# Mutating a nanobody against a bacterial nucleotidyltransferase domain

The target is a bacterial polymerase beta nucleotidyltransferase domain-containing protein.

Target sequence: MDMECLKKEILKRLDPLEPEAIIIFGSHAWGNPGNDSDLDIYVVTNDDFIPQNYKEKKEITLKVSRAIRDLQRHIPIDIMTHTKKMHQKFVEMNTLFSQSIMQKGIRLK

Starting nanobody, numbered sequentially along the chain: QLQLVESGGGLVQAGGSMRLSCAASRNIAGLLMGWHRQAPGKQRELVAKIWFEHPDYADSVKGRFTISRDNTKNTVYLQMNSLKVEDTAVYYCAAYNYRKKITYWGQGTQVTVSS

This is the structural model for those sequences.
């Protein structure tokens, strides 16, 4: 899969949501993806709050998943979604996982 | 389960043009569609591929060949211009499903370019 074409199709669908960041991580970013590897995408929305209940969390994740659903039907994609405030806390935790995404991830936006 | 049928091949003089069509038995949106060719005594080689609106071409055909698709007709085209004798081959339509990891092939259509 050509990464440049993939970037274009992802941005076409997600840019209208005005996300703060879109990052490819996992084997497609720093590994050698196999035929069975899912594409891992981390999306930071432009929301500036931490969800306080399931409804708010679902609204954030659903707007992202709906925007990319047609692409996801054709490509195995896993999406992790954070608001800006969730993202800030995620980076501050400074786990090996957060470090890998922020240091080795491929930024599309 | 996906069937591909090529048409449009035949005999053409060098410098001429020809358009190949590949009809699919069902929806091809989101599939990686492509044309391959196999000349006598040679290995099958990729000629052109297209995913959504993103075409890519082998160096030997860049500027002469154009791949396109019409998802409403489930059809892929290969417009071949400025044909050369070395373009003589059986041309195969292919579809790749990234989710299923399966490649589907057509039966092929002969293109013969005479000098």
């Amino acid at each position: 899969m050509d990464m440049e074409c993939l970037k274009k199709e992802i941005l076409k669908r997600l840019d209208p949501l005005e996300p703060e960041a879109i990052i490819i991580f996992g084997s497609h970013a720093w590994g050698n993806p196999g035929n069975d590897s899912d594409l891992d995408i981390y999306v930071v929305t432009n929301d500036d709050f931490i969800p306080q209940n399931y409804k708010e969390k679902k609204e954030i994740t659903l707007k992202v998943s709906r925007a990319i659903r047609d692409l996801q039907r054709h490509i195995p994609i896993d999406i992790m979604t954070h608001t800006k405030k969730m993202h800030q806390k995620f980076v501050e935790m400074n786990t090996l996982f957060s470090q890998s995404i922020m240091q080795k991830g491929i930024r599309l936006k | 389960q996906l069937q591909l049928v090529e048409s449009g091949g035949g005999l053409v003089q060098a410098g001429g043009s020809m358009r190949l069509s590949c009809a699919a038995s069902r929806n091809i949106a989101g599939l990686l569609m492509g044309w391959h060719r196999q000349a006598p005594g040679k290995q099958r080689e990729l000629v052109a591929k297209i995913w959504f609106e993103h075409p890519d071409y082998a160096d030997s055909v860049k500027g002469r060949f154009t791949i396109s698709r019409d998802n409403t007709k489930n059809t892929v085209y290969l417009q071949m211009n400025s044909l050369k004798v070395e373009d003589t081959a059986v041309y195969y339509c292919a579809a790749y499903n990234y989710r299923k990891k399966i490649t589907y092939w057509g039966q092929g259509t002969q293109v013969t370019v005479s000098s």

All structures and binding effects described here are computational predictions, not measurements.

## 1. R99→Y + K101→R

The double mutation R99→Y + K101→R is predicted to weaken binding greatly. In the starting design's CDR3, R99 lies against target R73, H74 and P76, while K101 hydrogen-bonds to the backbone of target N35. The mutant has no reliable pose, and the loss cannot be assigned to either mutation alone.

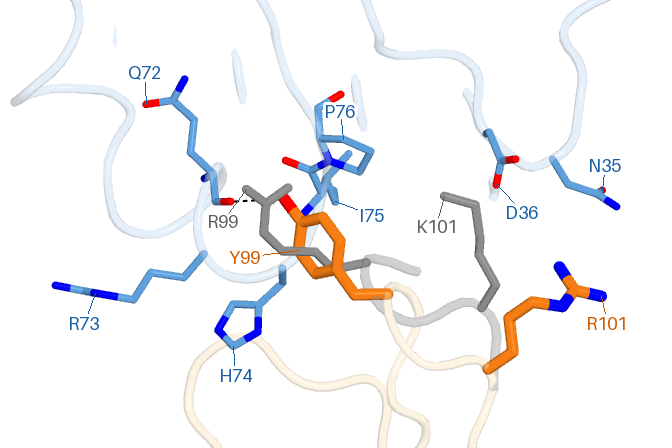
R99→Y + K101→R near target N35, R73, H74 and P76, with old side chains gray, new ones orange and target residues blue. The close-ups each come from a single predicted structure, whose polar contacts are dashed; the text follows the consensus of the predictions, so the two can differ.

## 2. Y98→H

Y98→H, also in CDR3, is predicted to be strongly deleterious. Tyrosine rests against target M1, and the smaller, more polar histidine may cover that methionine poorly. No dependable complex emerges to confirm this.

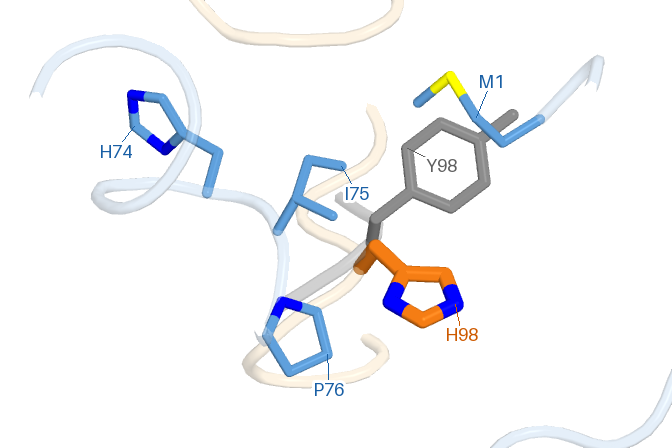
Y98→H beside target M1, H74, I75 and P76.

## 3. R99→T

With R99→T, predicted binding is sharply reduced. The mutant's placement is uncertain, but a short, branched threonine probably cannot match arginine's reach across target R73, H74 and P76, where a helix gives way to a loop.

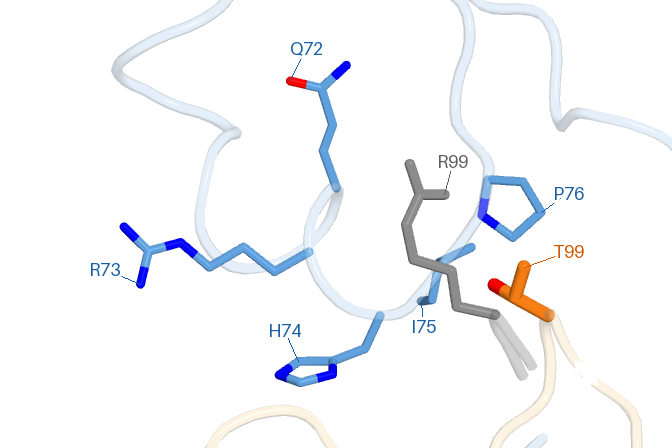
R99→T beside target residues Q72 to P76.

## 4. Y98→T + R99→N

The Y98→T + R99→N mutant is a much poorer predicted binder than the starting design. Small polar residues replace the side chains that meet target M1 and the patch around H74. The lack of a convincing pose fits the single mutants at both positions.

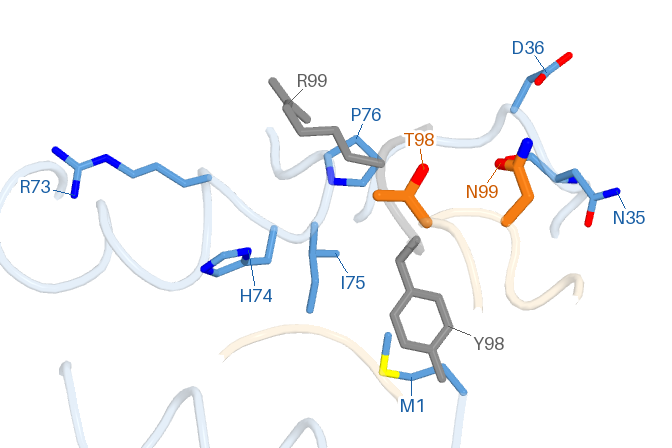
Y98→T + R99→N, overlaid on the earlier pose, near target M1, R73, H74 and P76.

## 5. E53→R

E53→R, in CDR2, is predicted to weaken binding severely. Binder E53 sits near the like charge of target E9 but forms a salt bridge with target K12. The mutant cannot be placed reliably, suggesting that the bridge matters more than relief of the repulsion.

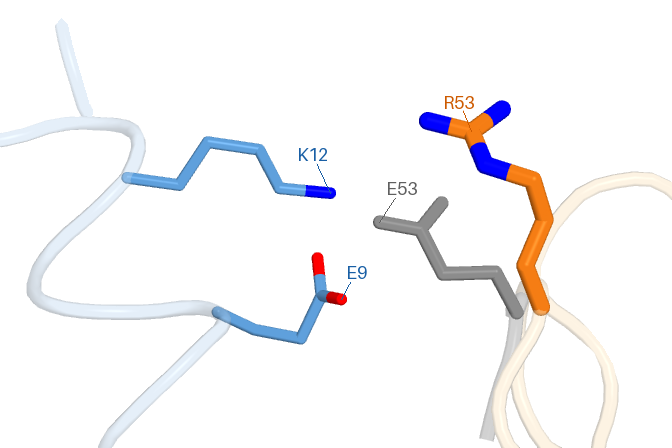
E53→R, overlaid on the earlier pose, with target E9 and K12.

## 6. A29→I

A29→I, in CDR1, is predicted to be strongly beneficial. Alanine only grazes target H74, whereas isoleucine reaches D70 on the same helix, plausibly filling spare space. Binder N27 gains a backbone hydrogen bond to target H74, and binder L31 also meets that histidine. In CDR2, W51 exchanges target E9 and L71 for D2, and H54 loses target K8. This mutant becomes the best design so far.

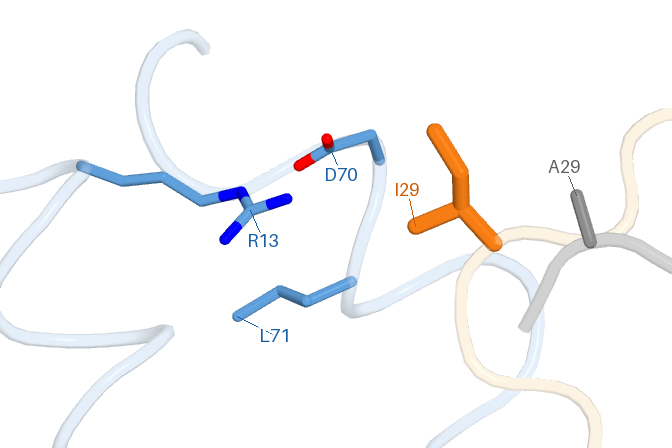
A29→I with target R13, D70 and L71.

## 7. D56→Y

Adding D56→Y to the I29 design greatly reduces predicted binding. This CDR2 aspartate has no persistent partner on the target and the mutant has no trustworthy pose, so contacts do not explain the result.

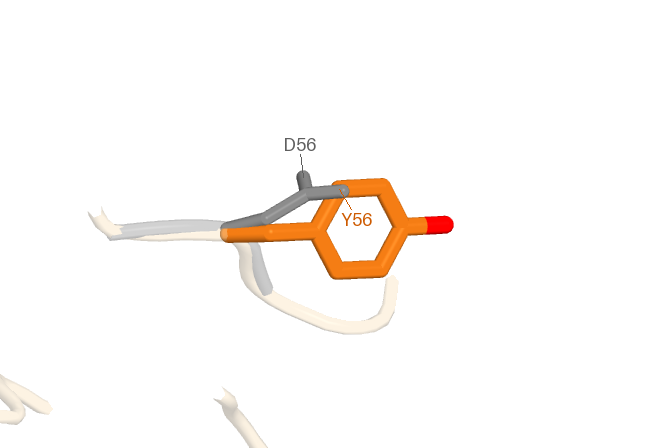
D56→Y, overlaid on the earlier pose, with no target residue close enough to draw.

## 8. D56→Y + K100→T

D56→Y + K100→T is predicted to be strongly deleterious. Neither position engages the target steadily, before or after mutation, so the effect appears indirect. Binder N27 and L31 lose target H74, although I29 gains a backbone hydrogen bond to it, and binder W51 returns from target D2 to E9 and L71.

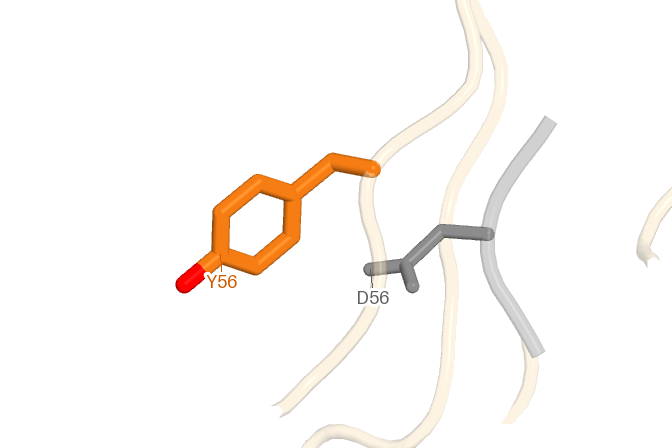
D56→Y in the double mutant, with no target residue within drawing range.

## 9. W51→L + D56→Y

W51→L + D56→Y is predicted to strengthen binding. Leucine keeps tryptophan's contacts with target C5, L6 and I75, gives up M1 and D2, and adds E9. The pose shifts, and binder Y56 now lies against target E4. Binder L32 and K49 both reach target D2, and L32 also meets C5. Meanwhile binder N27 and L31 lose target H74, and binder F52 loses target C5.

The smaller leucine may permit a pose in which tyrosine is useful, but W51→L is not tested alone. Both mutations are carried forward with I29.

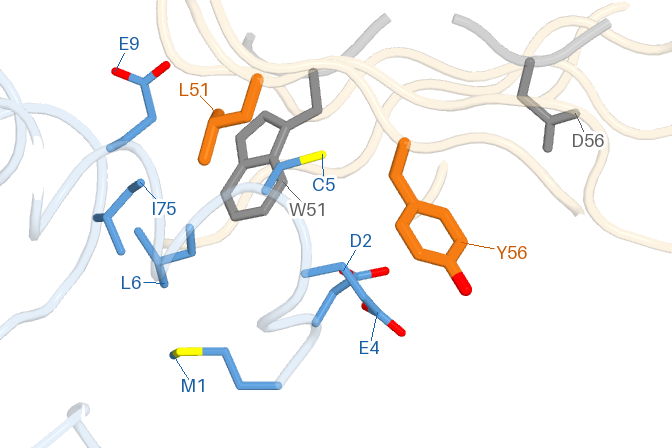
W51→L + D56→Y among target M1, D2, E4, C5, L6, E9 and I75.

## 10. H54→S

Predicted binding is improved by H54→S. Serine preserves histidine's backbone and side-chain hydrogen bonds to target E9, stays against K8, and trades K12 for C5. Neighboring binder P55 gains a backbone hydrogen bond to target K8, while binder K101 leaves target N35. A compact hydroxyl side chain may let CDR2 settle closer to the helix. S54 joins the best design so far.

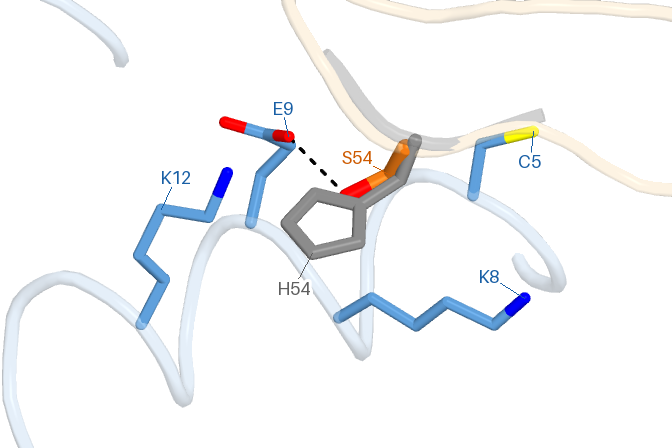
H54→S against target C5, K8, E9 and K12.

## 11. G30→L

G30→L gives a much poorer predicted binder. This CDR1 glycine only brushes target H74. Leucine makes fuller contact with it, but binder R99 loses target P76, so the added bulk may disturb how CDR3 sits.

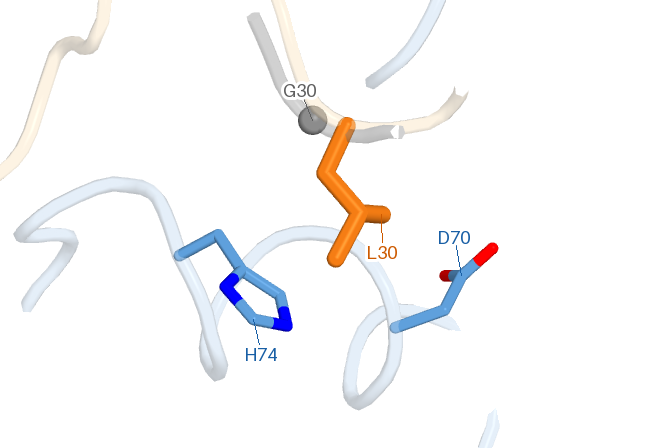
G30→L near target D70 and H74.

## 12. G30→S

G30→S is predicted to weaken binding, though less than leucine does. Serine and binder F52 both gain contact with target H74, while binder R99 loses it and binder L51 loses target I75. Even a small side chain here seems to displace more useful contacts.

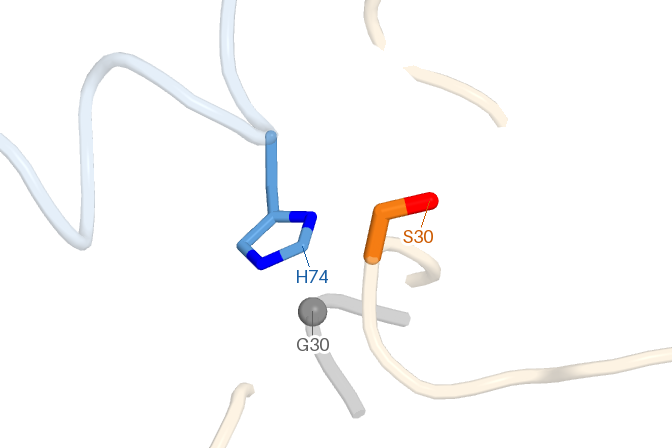
G30→S beside target H74.

## 13. F52→T

F52→T is predicted to be highly deleterious. The phenylalanine ring in CDR2 spans target E9 and L71, linking two helical segments. Threonine is probably too small to do so, and the mutant finds no well-defined pose.

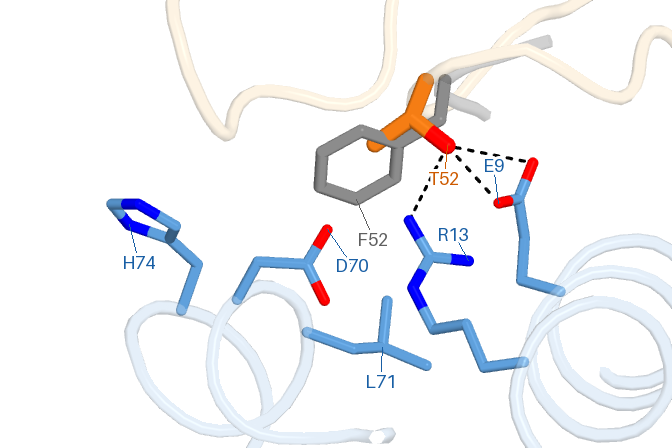
F52→T with target E9, R13, D70, L71 and H74.

## 14. P55→A

With P55→A, predicted binding is essentially unchanged. Alanine retains the backbone hydrogen bond to target K8, which suggests that the proline ring is dispensable. The best design so far keeps P55.

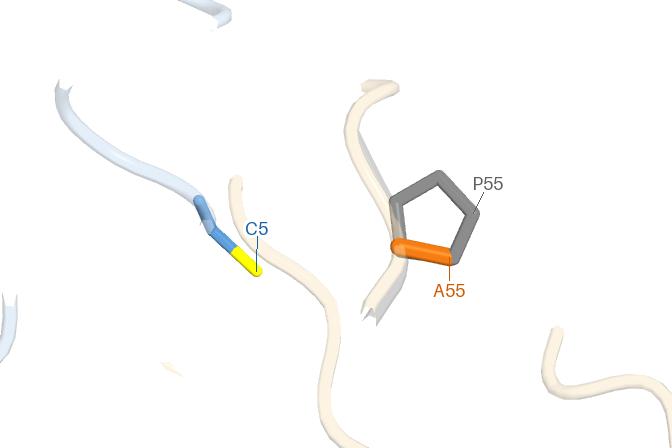
P55→A near target C5.

## 15. G30→T + F52→W

G30→T + F52→W greatly reduces predicted binding. Threonine presses against target H74, tryptophan keeps phenylalanine's partners E9 and L71, and binder K101 regains target N35. These contacts offer no clear explanation. The other mutants at position 30 cast suspicion on threonine, but the larger ring may also contribute.

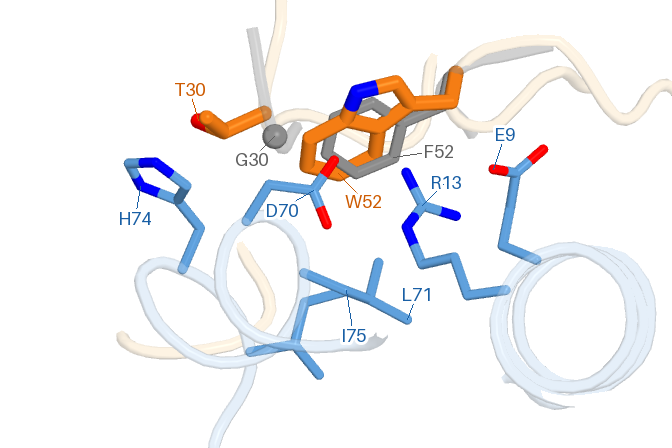
G30→T + F52→W near target E9, L71 and H74.

## 16. L51→I + K101→F

The L51→I + K101→F mutant is a far poorer predicted binder. Isoleucine holds target C5 and I75 but loses L6 and E9, perhaps because it branches closer to the backbone than leucine. Phenylalanine reaches target D36, whereas lysine has no stable partner in the best design so far. The two effects cannot be separated.

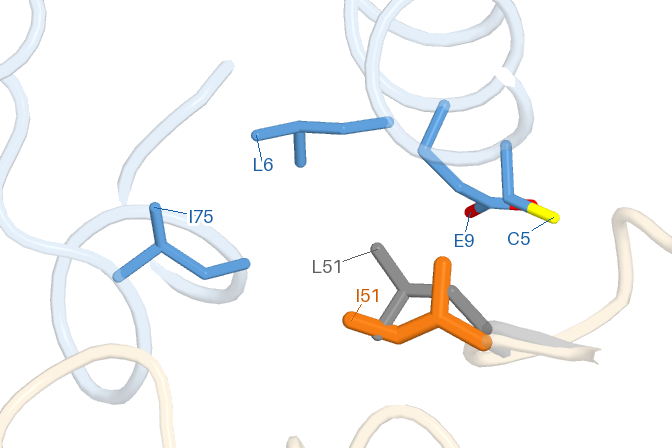
L51→I with target C5, L6, E9 and I75.

## The best design and what the target favors

The best design overall is mutant 10, which carries A29→I + W51→L + H54→S + D56→Y. It is a much better predicted binder than the starting design, with a confidently modelled interface.

Final sequence: QLQLVESGGGLVQAGGSMRLSCAASRNIIGLLMGWHRQAPGKQRELVAKILFESPYYADSVKGRFTISRDNTKNTVYLQMNSLKVEDTAVYYCAAYNYRKKITYWGQGTQVTVSS

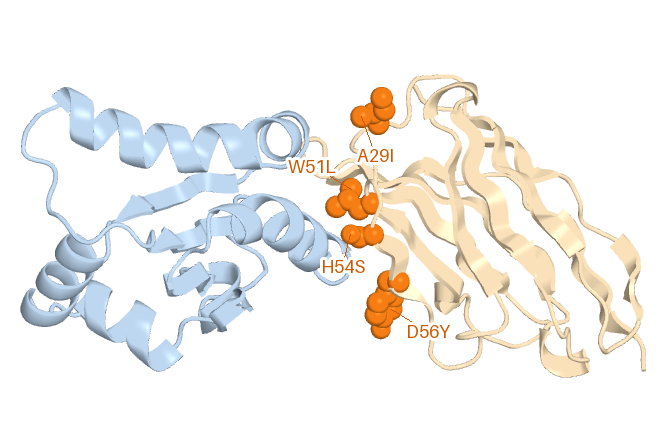
The final complex, with the target pale blue, the binder pale orange and the mutated side chains as orange spheres.

The predictions favor a CDR2 fitted closely to the target's N-terminal helix. This means leucine at 51 against target C5, L6 and I75, phenylalanine at 52 across E9 and L71, glutamate at 53 paired with K12, and a small hydrogen-bonding serine at 54 facing E9. Position 55 binds through its backbone and accepts proline or alanine. Tyrosine at 56 is favored only alongside L51. Binder K49 adds salt bridges to target D2 and E4, and binder L32 covers D2 and C5.

In CDR3, the predictions favor tyrosine at 98 against target M1, D2 and I75, and a long arginine at 99, which lies along target H74 and P76 and hydrogen-bonds to the backbone of Q72 and R73. In CDR1 they favor glycine at 30 and isoleucine over alanine at 29, although I29 is not among the final pose's main contacts. The changes to avoid, on these predictions, are adding a side chain at 30, reversing the charge at 53, and shrinking the side chains at 52, 98 or 99.